Scientist: The target is 2-amino-4-hydroxy-6-hydroxymethyldihydropteridine pyrophosphokinase.

Target sequence: MLAYIGLGSNLNHPKKQIKNALIALNYTKGIKVGGLSNMYQSKPIDGSKQPDYINAMCQVDTHLTALELLHVCQDIEIKQHRVREKKWSARTIDLDIIIYGVQVIVSTQLIIPHPKMMNRAFVLVPLAELEPNLKVPVLGPIQNLIDNLDTTKLVKL

Starting binder: MTEEERKKFKELADKLIEYIDSGAGDDEELIEIMAELLKNFGSKNKKRVDKLFLKLYKYLSDQ

This is the structural model for those sequences.
Amino acid sequence: MLAYIGLGSNLNHPKKQIKNALIALNYTKGIKVGGLSNMYQSKPIDGSKQPDYINAMCQVDTHLTALELLHVCQDIEIKQHRVREKKWSARTIDLDIIIYGVQVIVSTQLIIPHPKMMNRAFVLVPLAELEPNLKVPVLGPIQNLIDNLDTTKLVKL
Amino acid sequence: MTEEERKKFKELADKLIEYIDSGAGDDEELIEIMAELLKNFGSKNKKRVDKLFLKLYKYLSDQ
Repeated sequence: MLAYIGLGSNLNHPKKQIKNALIALNYTKGIKVGGLSNMYQSKPIDGSKQPDYINAMCQVDTHLTALELLHVCQDIEIKQHRVREKKWSARTIDLDIIIYGVQVIVSTQLIIPHPKMMNRAFVLVPLAELEPNLKVPVLGPIQNLIDNLDTTKLVKL
Repeated sequence: MTEEERKKFKELADKLIEYIDSGAGDDEELIEIMAELLKNFGSKNKKRVDKLFLKLYKYLSDQ
């Protein structure tokens, strides 16, 4: 099963956090990391107190169920947060399952396609880098979704 | 679809739409209604189920 996992970080060396999460994913039994997008930076819109975000997309090949994959992502988030939890109250790494094969999944634990992706250039642009002709289940061609967004604030690194 | 299935579909669809439009619904209940629509009607009435999923999806994405 091919799945697409969004990685994001805005704290404590964000590029390193993303690289460490990719390593952790690839070391998990039943997961093989395949494609990787470039990293992208987005700035806060309005005098935000938050640092800039770094985002990337990875393709994984897995025989885990979507719920099992979610638990792996959550475990990685906890472990990286705990290692760096001196003064940080916010997440140092986010792992989001964006797409899981061609499935539509609706439960209180997990919704796929990811419920926030259609409005997030930092998800759609890296995903389209890996899958430029992707037809997102229910939502349609990824290029149409991107065309509806302002991508000018997103900086490829 | 049978008449009984059409009645059930309409009941669930109307409930989902009403909760979304009123803004008074619980998100967990909305998700459970949508899960039932997908489970029972996802292949039988795919076009309408996809439209309902998109409506819920847009509602959740706007929060």

Colleague: All structures and binding outcomes here are computed predictions, not measurements.

Scientist: What do the binder replacements L38Q and D50A do in the first trial?

Colleague: L38, in helix 2, rests against target V104 and V106, and D50, in helix 3, against target V138. Predicted affinity decreases. Neither new residue keeps a steady contact, so lost packing at either site could be responsible.

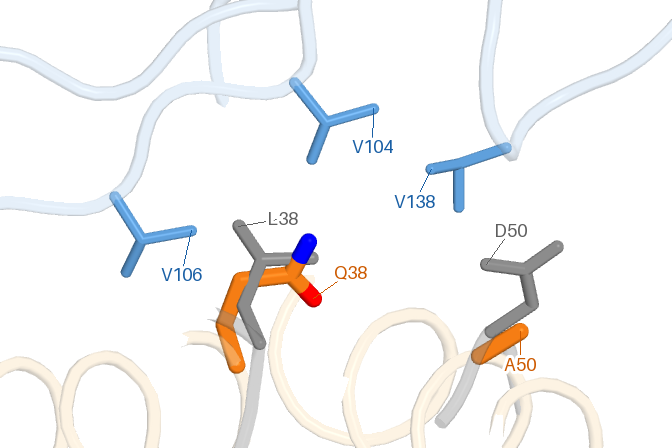
L38Q and D50A by target V104, V106 and V138, with old side chains gray, new ones orange and target residues blue. Each close-up shows one of several predicted models, with close polar atoms joined by dashes; the text follows the consensus of the predictions, so the two can differ.

Scientist: What about L60R, in helix 3?

Colleague: The backbone of L60 hydrogen-bonds to target K116. The variant ranks far worse, and the model cannot place it reliably. A long, positive side chain may be unwelcome near that lysine.

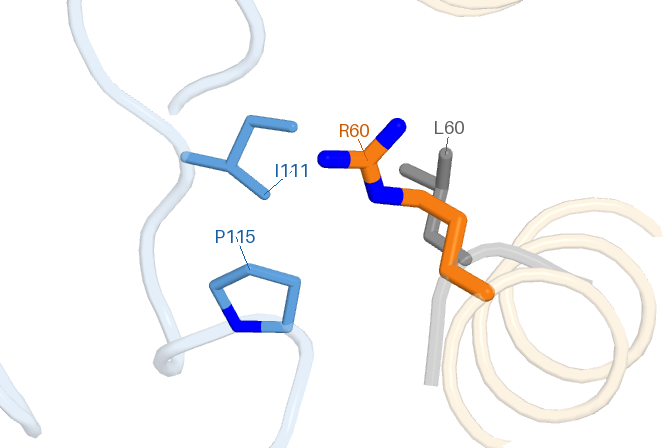
L60R beside target I111 and P115.

Scientist: And L60H with D62G?

Colleague: Besides L60, this changes D62, which grazes target N119 from the end of helix 3. Binding is much less likely, by the model. No dependable pose emerges; the histidine ring might fit poorly, or glycine might loosen the helix.

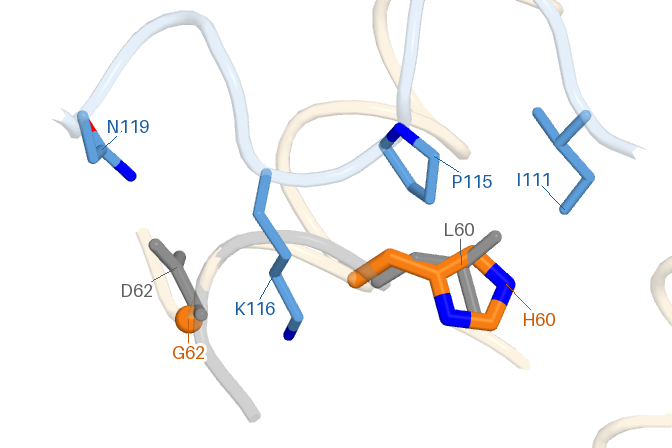
L60H and D62G with target I111, P115, K116 and N119.

Scientist: How does M34V fare?

Colleague: M34, in helix 2, lies against target V106. The replacement ranks worse. Valine still reaches V106, and binder F53 gains target I111, so the contacts don't explain the decline.

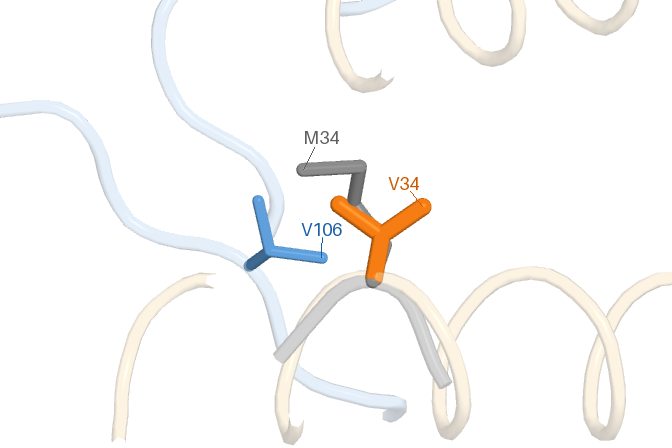
M34V next to target V106.

Scientist: What happens with L54S and Y57G?

Colleague: Both are in helix 3. L54 brushes target V138 and L139, while Y57 covers P113, H114, P115, M118 and L139 and hydrogen-bonds to the H114 backbone. Predicted affinity decreases sharply. The pose becomes uncertain, plausibly because so much nonpolar surface is removed.

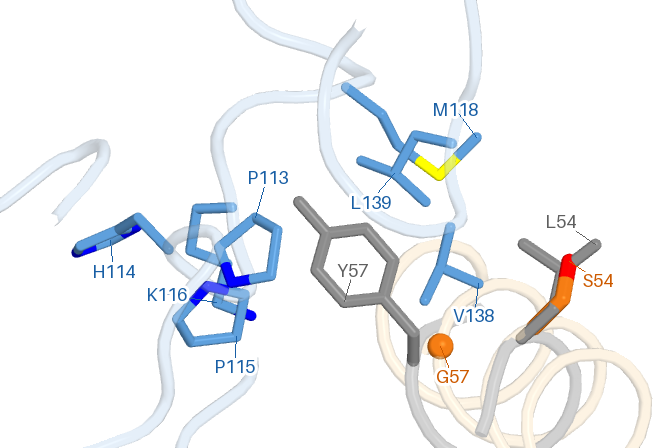
L54S and Y57G, laid onto the earlier design's pose, with target P113, H114, P115, M118, V138 and L139.

Scientist: Suppose the only replacement is L38W?

Colleague: L38 spans target V104 and V106, and with tryptophan the design ranks worse. W38 touches only V104, binder D50 loses V138, and the hydrogen bond from Y57 shifts to target P113. The bulky ring probably nudges the binder out of position.

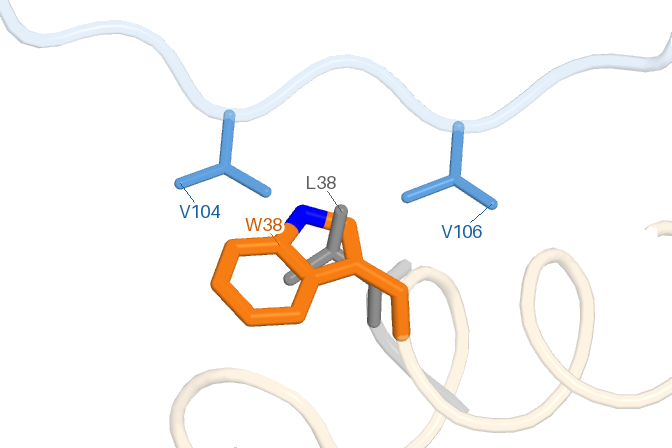
L38W beside target V104 and V106.

Scientist: And the charge reversal K47E?

Colleague: K47, in helix 3, has no lasting contact with the target. The ranking is essentially unchanged, so the starting design remains the current lead. Glutamate makes no steady contact either, suggesting that charge matters little here.

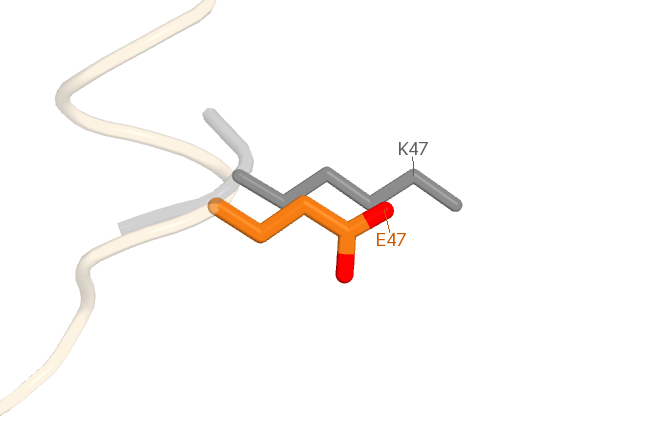
K47E, with no target residue close enough to draw.

Scientist: What does L60N do?

Colleague: It replaces the leucine whose backbone bonds to target K116. Predicted affinity increases, and this becomes the current lead. N60 hydrogen-bonds to the backbone of target P115, L54 settles against L139, and Y57 gains V138 while moving its bond from H114 to P113. A compact amide may suit this stretch of backbone better than arginine or histidine.

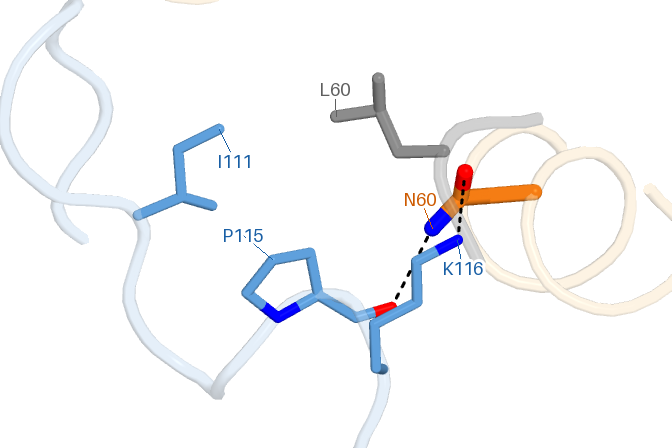
L60N with target I111, P115 and K116.

Scientist: Building on that, what about Y57I and D62S?

Colleague: Y57 now bonds to the target's P113 backbone and contacts P113, P115, V138 and L139; D62 has no steady partner. The pair ranks far worse. I57 reaches only P115 and M118, S62 stays unengaged, and the N60 bond and L54 packing disappear. Losing the ring is a likely cause, though this trial doesn't isolate it.

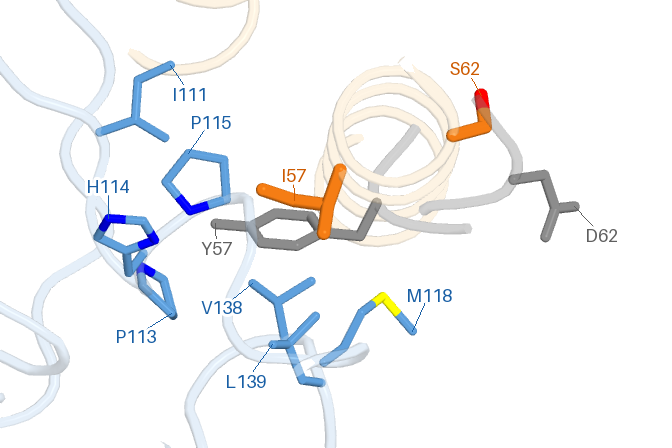
Y57I and D62S with target P113, P115, M118, V138 and L139.

Scientist: And Y57A by itself?

Colleague: That removes the same ring from target P113, P115, V138 and L139. By the model, the variant is far less likely to bind. Alanine keeps just P115, and N60 and L54 again lose their partners. This particular lead appears to depend on tyrosine to seat its neighbors.

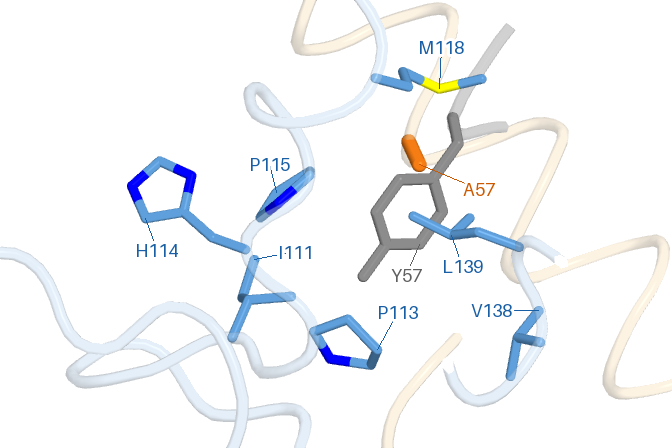
Y57A with target P113, P115, V138 and L139.

Scientist: How about F53V with L54V?

Colleague: F53, in helix 3, sits against target V104, V106 and V138, and L54 against L139. There is a large decrease in predicted affinity. V53 retains only V138, and V54 hardly reaches the target. Valines are probably too short for this hydrophobic patch, and they also favor helices less.

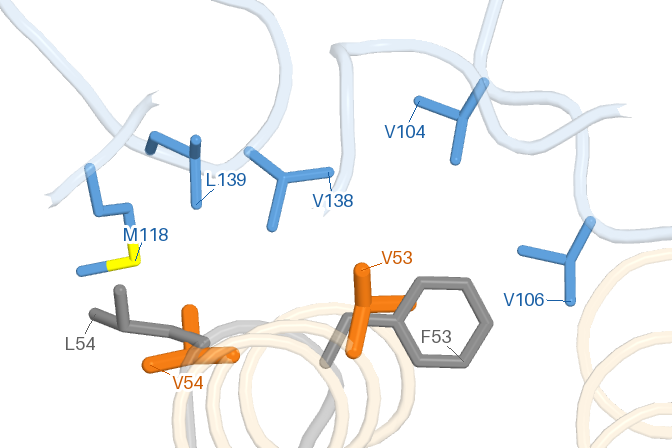
F53V and L54V with target V104, V106, V138 and L139.

Scientist: What comes of D50V and N60Y?

Colleague: D50 touches target V138, and N60 bonds to the P115 backbone. This variant ranks far worse and has no trustworthy pose. Given the arginine and histidine trials, position 60 may lack room for long or ring-bearing side chains, although D50V could contribute.

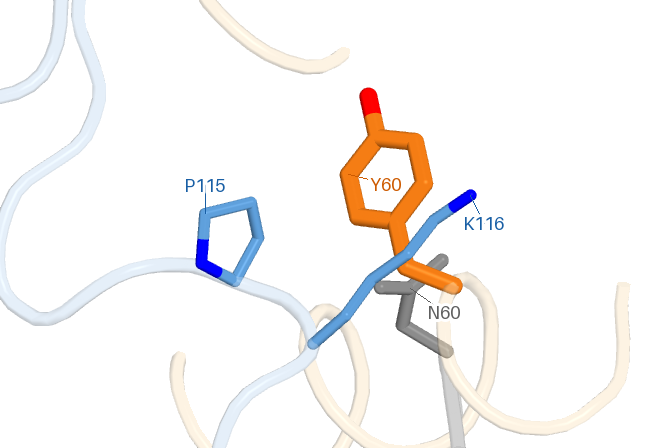
N60Y beside target P115 and K116.

Scientist: And L56F with N60L?

Colleague: L56, in helix 3, has no steady target contact, while N60 holds its bond to P115. Predicted affinity increases, and both replacements carry forward. F56 reaches target V106, and the backbone of the restored L60 bonds to K116 again. The current lead now differs from the start only by L56F, so phenylalanine accounts for the gain over the start, probably by extending the hydrophobic interface.

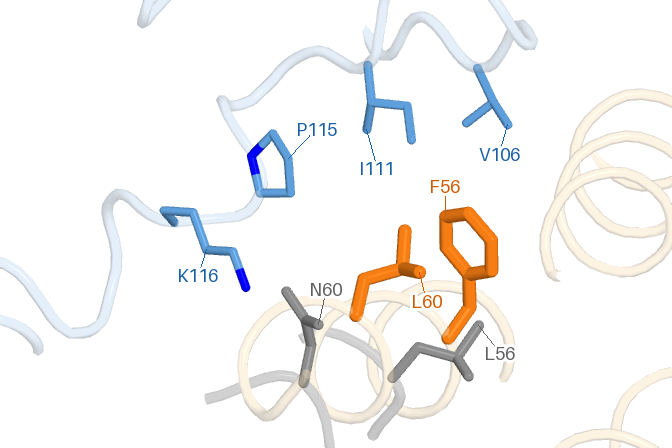
L56F and N60L with target V106, I111, P115 and K116.

Scientist: What do F56W and Y57V do together?

Colleague: F56 meets target V106; Y57 lies across P113, H114, P115, M118 and L139 and bonds to the H114 backbone. The design ranks worse. W56 adds target I111, but V57 keeps only P115. Tryptophan's bulk, valine's poor fit in a helix or the lost tyrosine contacts could each play a part.

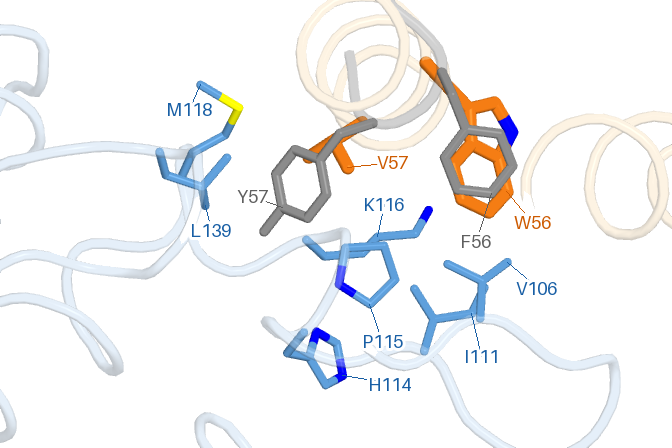
F56W and Y57V with target V106, I111, H114, P115, M118 and L139.

Scientist: What about A35G and S61A?

Colleague: A35, in helix 2, nestles against target V106, and S61, in helix 3, against M118. The model finds binding much less likely. G35 only skims V106, whereas A61 keeps M118 and bonds through its backbone to target N119. Glycine may cost both packing and helix stability, but the two effects of this pair on the ranking cannot be separated.

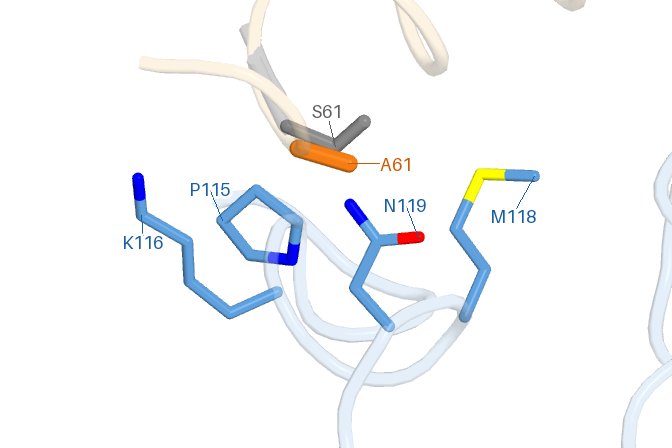
S61A with target P115, K116, M118 and N119.

Scientist: How does L38Q fare with Y57A?

Colleague: L38 contacts target V104 and V106, and Y57 still covers P113 through P115, M118 and L139. The pair ranks better and becomes the current lead. Q38 keeps both valines and A57 only P115. Binder F53 and F56 gain target I111, and S61 gains a backbone bond to N119, while L60 loses its bond to K116. Both replacements appeared earlier in poorer variants that lacked F56. Perhaps, with that ring present, a small residue at 57 lets the phenylalanines settle more closely, though neither replacement can be credited alone.

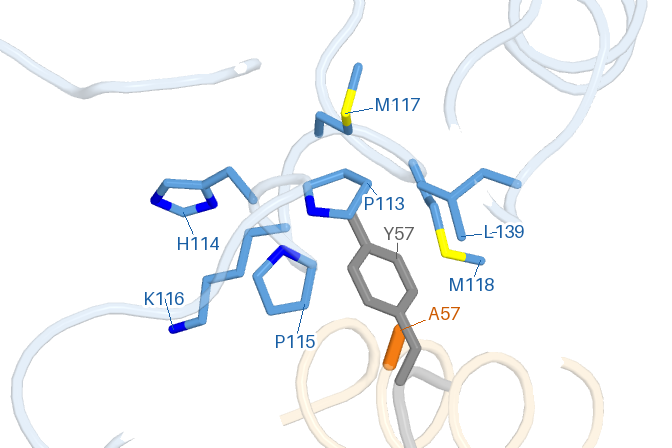
Y57A with target P113, H114, P115, M118 and L139.

Scientist: And A35S?

Colleague: A35 rests on target V106. Predicted affinity stays about level, so the current lead keeps alanine. Serine preserves the contact and hydrogen-bonds to the V106 backbone, which may merely repay the cost of burying a hydroxyl.

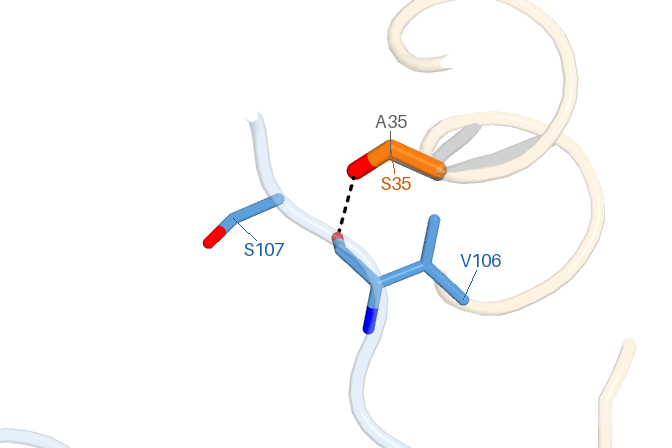
A35S beside target V106 and S107.

Scientist: What happens with F53V and L54R?

Colleague: F53 contacts target V104, V106, I111, P113 and V138, while L54 just brushes V138 and L139. Predicted affinity decreases. V53 keeps only V104 and V138; R54 bonds to the V138 backbone and lies against L139. New hydrogen bonds, including ones from binder Q38 and S61, apparently fail to make up for the missing ring.

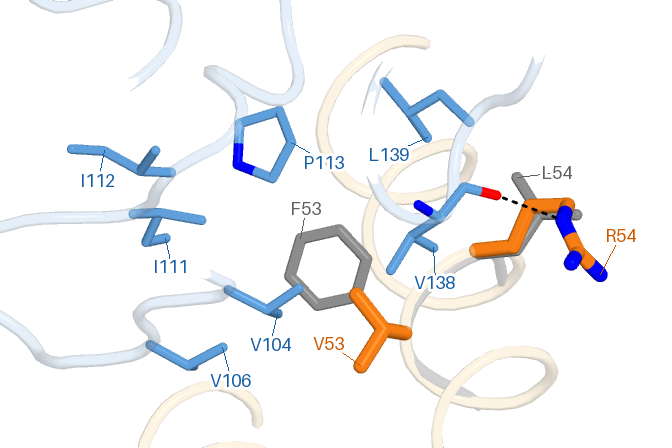
F53V and L54R with target V104, V106, I111, P113, V138 and L139.

Scientist: Which design is best overall?

Colleague: The one carrying L38Q, L56F and Y57A. It ranks far better than the start, and its interface is predicted with confidence.

Final binder: MTEEERKKFKELADKLIEYIDSGAGDDEELIEIMAELQKNFGSKNKKRVDKLFLKFAKYLSDQ

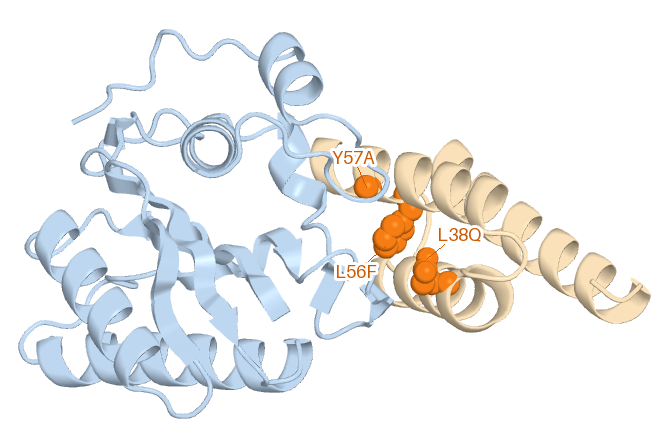
The whole final complex, with the target pale blue, the binder pale orange and side chains that differ from the start as orange spheres.

Scientist: So what does this target want from a binder?

Colleague: The predictions favor hydrophobic coverage of target V104, V106, I111, P113 and V138, centered on binder phenylalanines at 53 and 56. Helix 2 supports them with E28 and I31 near target T108, methionine rather than valine at 34, and alanine or serine at 35. Position 38 takes leucine, or glutamine in the company of F56 and A57. At the far end, polar S61 and D62 hydrogen-bond to target N119.

Position 57 depends on its surroundings: tyrosine is favored without F56, but alanine serves alongside F56 and Q38. Position 60, by target P115, suits leucine or asparagine. The predictions argue against arginine at 60 and tryptophan at 38 and, from paired replacements only, against rings at 60, valine at 53 and glycine in the contacting helices.